Biochemist: The target is the ATP-cone domain of the transcriptional repressor NrdR from Clostridium botulinum: VLVVKKDLTRENFNKEKIINGLIIACQKRPVSRKQIEDIAYEIEKSISNRMVTEIASKDIGEMIMDKLKQVDEISYVRFASVYRQFKDINT

Our starting binder is this nanobody: QVQLVESGGGLVQAEGSLRLSCLVSGDILGPLAEGWYRQAPGKQREFVARIIFLGETDYADSVRGRFTISKDNSKKTLYLQMGSLQPEDTAVYYCRLDAFGDYWGQGTQVTVSS

Where does it sit?

Structural biologist: Mostly on the target's helices, around hydrophobic Ile24, Phe79, Val82 and Phe86, with polar Lys5, Lys6, Gln27, Ser57 and Arg78 also in contact. Both chains are numbered sequentially, without an antibody scheme. All structures and binding effects here are computed, not measured.

Biochemist: Each round changes the template, our best nanobody so far. What does P31A/E56D/F100A do?

Structural biologist: In CDR1, Pro31 grazes the target's Ile24. In CDR2, Glu56 lies against target Lys5 and Phe86 and hydrogen-bonds to Ser57 and the Lys6 backbone. In CDR3, Phe100 meets target Gln27 and Arg78. Predicted affinity rises, making this the template. Asp56 keeps those contacts with a shorter chain, Ala100 retains only Gln27, and the binder's Leu32 gains target Gly21 and Phe79. No single change can be credited.

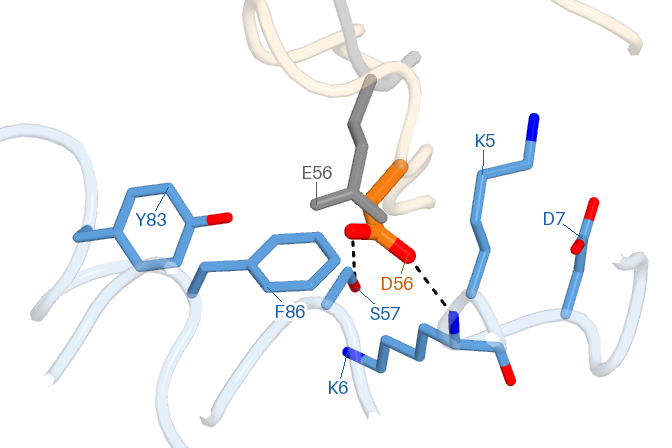
E56D near target Lys5, Lys6, Ser57 and Phe86, with the old side chain gray, the new one orange and target residues blue. Throughout, dashed lines are the polar contacts of just the one model drawn; only those that persist from model to model count as bonds in the text.

Biochemist: And I52Y/T57F, both in CDR2?

Structural biologist: Ile52 rests on the target's Val82, Tyr83 and Phe86, while Thr57 skims Lys6, Asp7 and Phe86. The pair outperforms in silico and is carried forward. Tyr52 covers Val82 and Phe86 and hydrogen-bonds to the Phe86 backbone. Phe57 only brushes Asp7, so tyrosine, offering both a ring and a hydroxyl, is the likelier contributor.

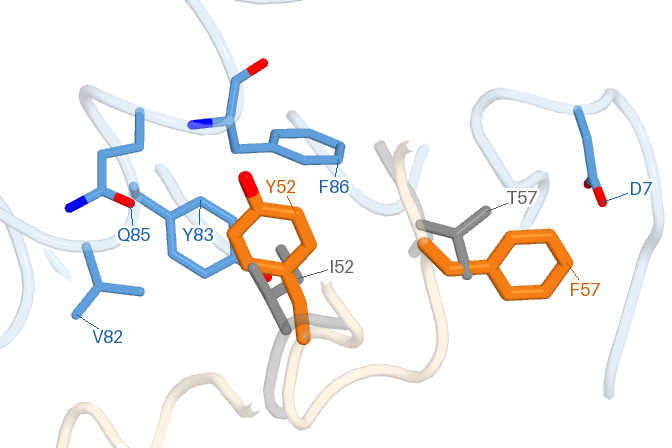
I52Y/T57F beside target Asp7, Val82 and Phe86.

Biochemist: What about D56N/F57E?

Structural biologist: Asp56 bonds to the target's Ser57 and Lys6 backbone, and Phe57 is peripheral. The variant ranks far worse, with no reliable placement on the target. Asparagine has aspartate's shape without its charge, which may matter beside two lysines, though Glu57 could also be responsible.

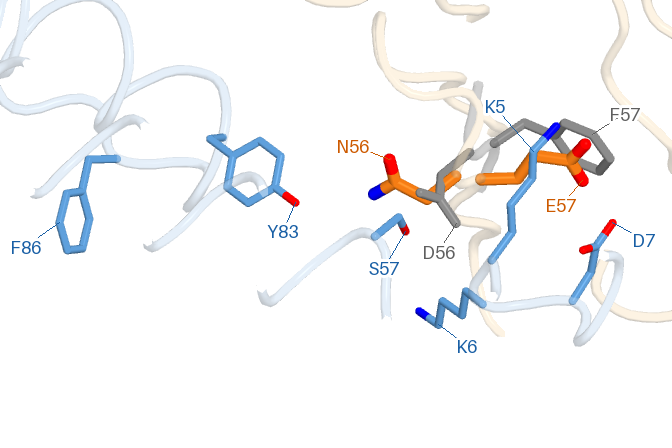
D56N/F57E near target Lys5, Lys6, Asp7 and Ser57.

Biochemist: How does G30K/D58N/D98G fare?

Structural biologist: Gly30 grazes the target's Ile24, Asp58 forms a salt bridge with Lys6 and touches Ile89, and Asp98 lies on Val82. Predicted affinity falls sharply, and no dependable complex emerges. Removing two acids and adding a lysine plausibly suits this basic site poorly.

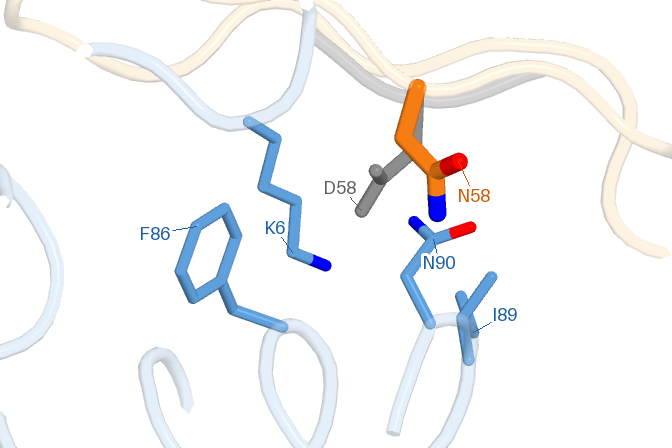
D58N, laid onto the template's pose, near target Lys6 and Ile89.

Biochemist: Next is G55R/F57Q/D58W.

Structural biologist: Gly55 sits lightly against the target's Lys5 and Lys17, Phe57 brushes Asp7, and Asp58 pairs with Lys6. This underperforms badly in silico, leaving the binding mode unresolved. Tryptophan cannot form that salt bridge, and arginine may be repelled by the lysines.

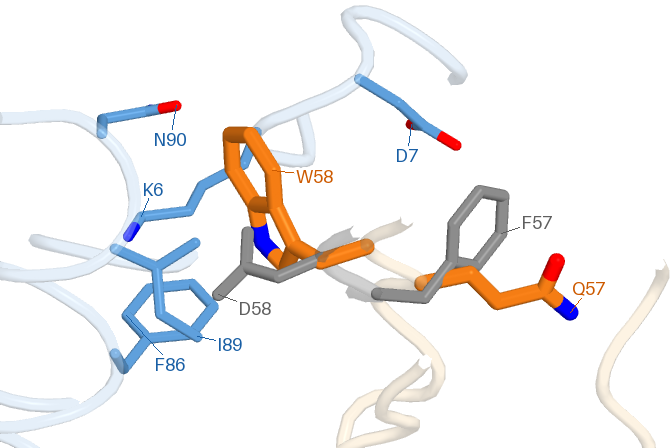
D58W/F57Q beside target Lys6, Asp7 and Ile89.

Biochemist: And I28F/A31P/Y52G/F57I?

Structural biologist: Ile28 has no lasting contact, Ala31 and Phe57 only skim the target, and Tyr52 holds its Val82 and Phe86. The design ranks far worse and cannot be placed with confidence. Glycine removes both the ring and its hydroxyl, my main suspect among these changes.

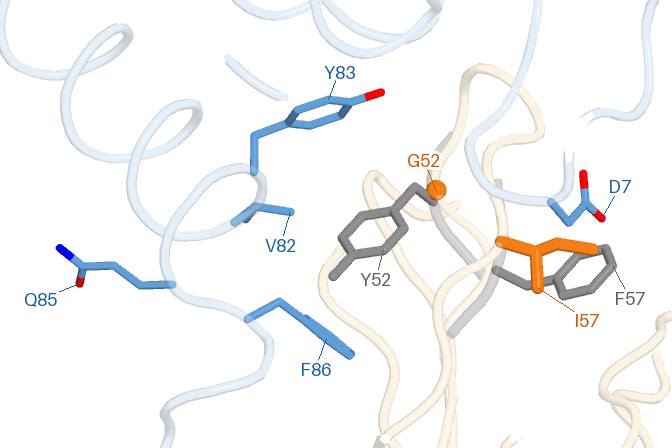
Y52G/F57I near target Asp7, Val82 and Phe86.

Biochemist: What happens with L29T/Y52I?

Structural biologist: Leu29 grazes the target's Ile23 and Gln27, and Tyr52 bonds to the Phe86 backbone. Predicted affinity falls. Thr29 gains a hydrogen bond to Gln27, but Ile52 keeps only nonpolar contact with Phe86. The binder's Arg50 also trades its bond to target Gln85 for one to the Val82 backbone. This supports tyrosine at 52 without isolating it.

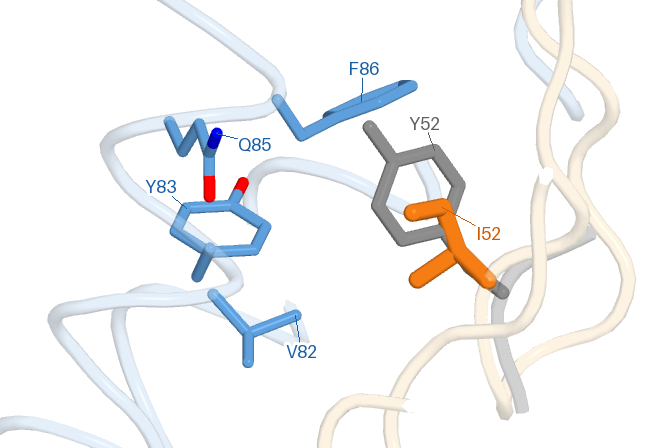
Y52I beside target Val82, Gln85 and Phe86.

Biochemist: How about L32N/F57L/A99T?

Structural biologist: Leu32 nestles among the target's Gly21, Ile24, Ala25, Phe79 and Val82. Phe57 brushes Asp7, and Ala99 skims Ile24 and Arg78. The variant ranks far worse, with no trustworthy pose. Burying a polar amide in that hydrophobic patch would probably cost hydration without supplying bonding partners.

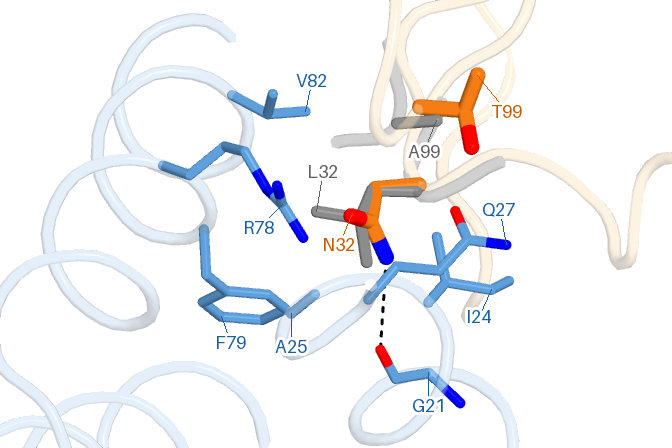
L32N/A99T near target Ile24, Arg78, Phe79 and Val82.

Biochemist: Then Y52T/L54F/D98M?

Structural biologist: Tyr52 covers the target's Val82 and Phe86, Leu54 touches Ile60, and Asp98 meets Val82. The combination underperforms in silico. Phe54 reaches target Lys17, Ser57 and Ile60, and Met98 spans Ser81 and Val82. However, Thr52 makes no steady contact and the binder's Arg50 loses its bond to Gln85, losses that apparently outweigh the added packing.

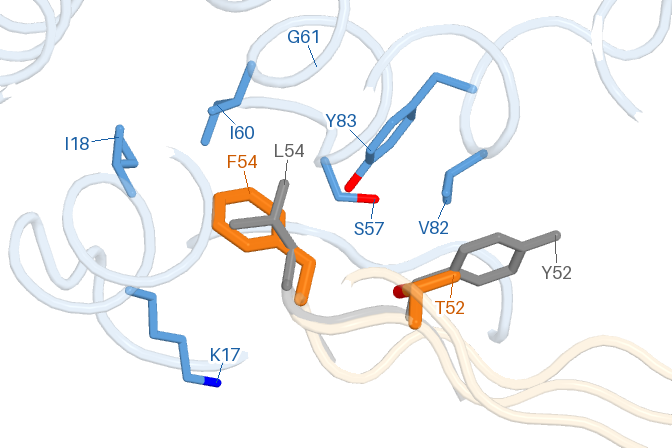
L54F/Y52T near target Lys17, Ser57, Ile60 and Val82.

Biochemist: What does L29G/G30N/Y52L/A100S give?

Structural biologist: Leu29 and Gly30 lightly touch the target around Ile23 and Ile24, Tyr52 holds Val82 and Phe86, and Ala100 rests on Gln27. It ranks worse. Gly29 loses contact, Ser100 makes little, and Leu52 meets target Tyr83 instead, while the binder's Arg50 again loses its Gln85 bond. Asn30 gains target Asn20 and Ile24, and CDR3 forms new bonds to Arg78, seemingly too little compensation. Hydrophobicity alone appears insufficient at 52.

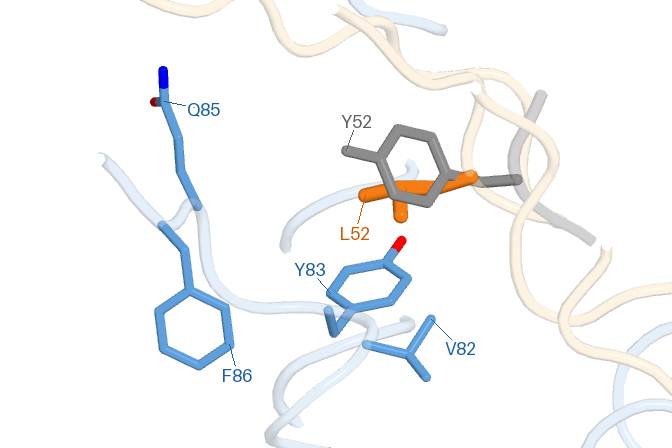
Y52L beside target Val82, Tyr83 and Phe86.

Biochemist: And D56H/A100G?

Structural biologist: Asp56 bonds to the target's Ser57 and Lys6 backbone, and Ala100 touches Gln27. Predicted affinity falls steeply, and the pose is uncertain. Histidine is bulkier and lacks the negative charge, so it may fit poorly, while glycine could loosen CDR3.

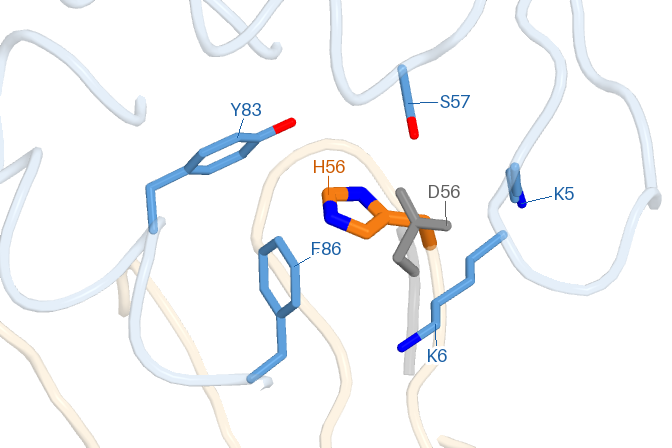
D56H near target Lys5, Lys6, Ser57 and Phe86.

Biochemist: What about L29Y/G55Q/F57N?

Structural biologist: All three contacts are light: Leu29 with the target's Ile23 and Gln27, Gly55 with Lys5 and Lys17, and Phe57 with Asp7. The design ranks far worse. Yet Tyr29 packs against Ile23 and Ile24 and bonds through its backbone to Gln27, while Gln55 bonds to target Ser57 and touches Phe86. Asn57 loses contact and the binder's Arg50 loses its Gln85 bond, but the contacts hardly explain so large a drop.

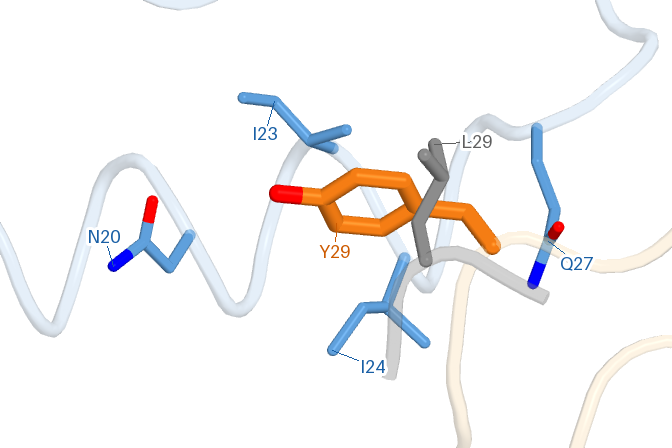
L29Y beside target Ile23, Ile24 and Gln27.

Biochemist: Next, L54D/D58T?

Structural biologist: Leu54 lies on the target's Ile60, and Asp58 pairs with Lys6. This underperforms heavily in silico, with no credible docking. It puts a charge where a hydrophobic contact sits and removes the salt bridge, and either could be costly.

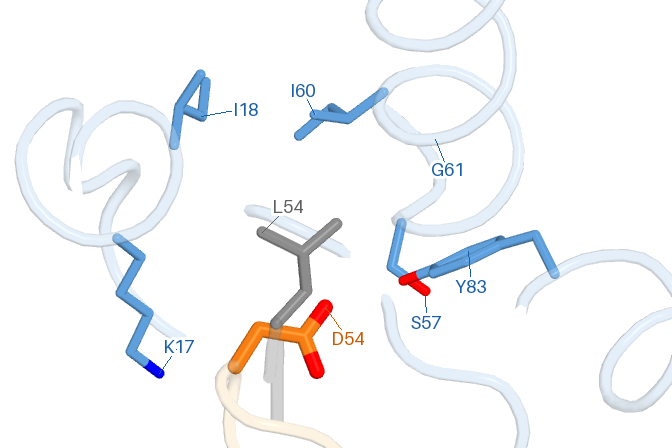
L54D, laid onto the template's pose, near target Lys17 and Ile60.

Biochemist: And L29W/L54G?

Structural biologist: Leu29 grazes the target's Ile23 and Gln27, and Leu54 contacts Ile60. Predicted affinity falls a long way, and no convincing pose remains. Tryptophan may be too bulky at 29, or glycine may leave a gap at 54.

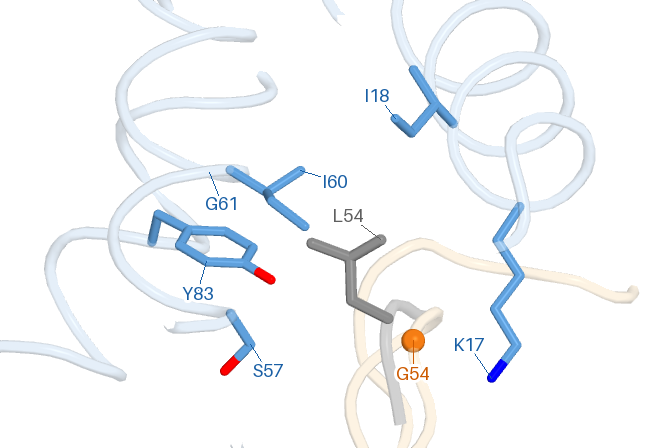
L54G, laid onto the template's pose, near target Ser57 and Ile60.

Biochemist: How does L29I/L54F/A99G/D102A fare?

Structural biologist: Leu29 skims the target's Ile23 and Gln27, Leu54 touches Ile60, Ala99 brushes Ile24 and Arg78, and Asp102 has no steady partner. The variant ranks better and becomes the template. Ile29 packs against Ile23, Ile24 and Gln27, and Phe54 now meets Phe86, while Gly99 and Ala102 add no contacts. Closer hydrophobic packing is a plausible reason. Phe54 also appears in a lower-ranked variant alongside Thr52, so its value may depend on its neighbors.

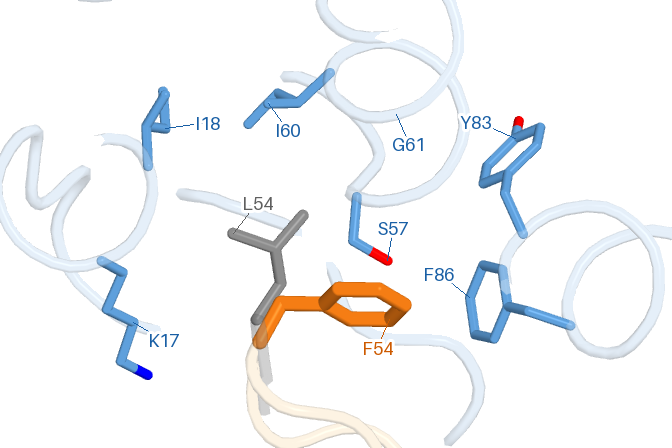
L54F near target Ile60, Tyr83 and Phe86.

Biochemist: What about R50K/D56L/G99N?

Structural biologist: Arg50 bonds to the target's Gln85, Asp56 to Ser57 and the Lys6 backbone, and Gly99 skims Ile24 and Arg78. It ranks far worse. The pose shifts, with Lys50 barely reaching Gln85 and Leu56 merely touching Lys6. Asn99 bonds to target Gln27, but the binder's Ile29 and Phe54 lose their hold on Ile23 and Phe86, respectively. The lost hydrogen bonds probably help position the nanobody.

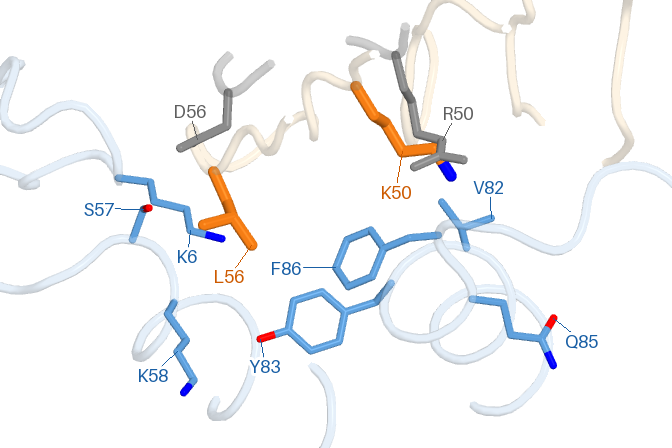
D56L/R50K near target Lys6, Ser57 and Gln85.

Biochemist: And I29K/L32I/D56G?

Structural biologist: Ile29 covers the target's Ile23, Ile24 and Gln27, Leu32 fills the hydrophobic patch, and Asp56 bonds to Ser57 and Lys6. Predicted affinity falls sharply. The binder shifts: Lys29 has no stable contact, Ile32 loses Gly21 and Ile24, and Gly56 only grazes Ser57. The binder's Tyr52 switches its bond from target Phe86 to Tyr83. Weakening both CDR1 and CDR2 likely lets the interface slip.

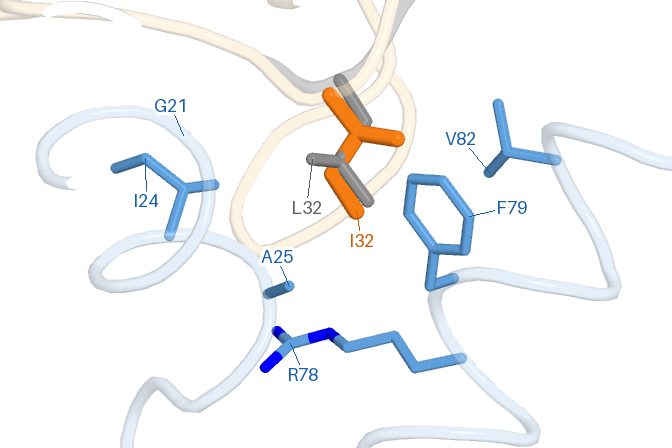
L32I among target Gly21, Ile24, Ala25, Phe79 and Val82.

Biochemist: Which design comes out best overall?

Structural biologist: The one carrying L29I/P31A/I52Y/L54F/E56D/T57F/A99G/F100A/D102A: QVQLVESGGGLVQAEGSLRLSCLVSGDIIGALAEGWYRQAPGKQREFVARIYFFGDFDYADSVRGRFTISKDNSKKTLYLQMGSLQPEDTAVYYCRLDGAGAYWGQGTQVTVSS

It ranks far better than the start in silico, with moderate confidence in the predicted interface.

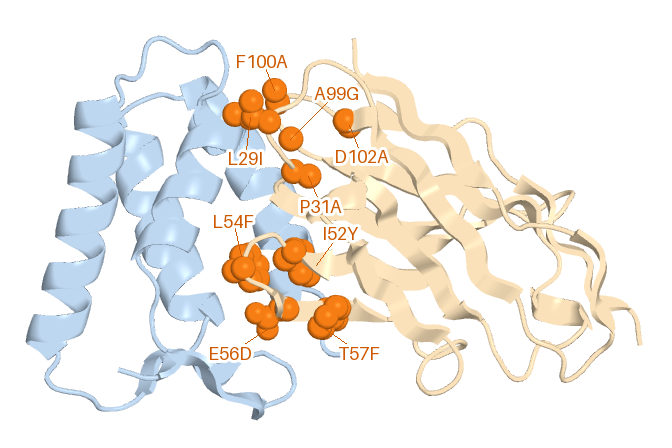
The final complex, with the target pale blue, the binder pale orange and side chains that differ from the start as orange spheres.

Biochemist: So what does this target want from a binder?

Structural biologist: The predictions favor a hydrophobic center with precise polar contacts around it. In CDR1, that means Ile29 on the target's Ile23 and Ile24, and Leu32 among Gly21, Ile24, Ala25, Phe79 and Val82. In CDR2, it means aromatics: Tyr52 bonding to the target's Phe86 backbone, Phe53 on Gly21 and Phe79, and Phe54 against Phe86. The binder's Asp56 and Asp58 complement target Lys5 and Lys6, and its Arg50 bonds to Gln85. Small residues suffice at binder positions 99 and 100.

The predictions argue against losing either CDR2 aspartate, replacing Tyr52 with a small or aliphatic residue, enlarging position 29 to an aromatic, or putting polar side chains at 32 or 54. Every round combines changes, so each preference remains an inference.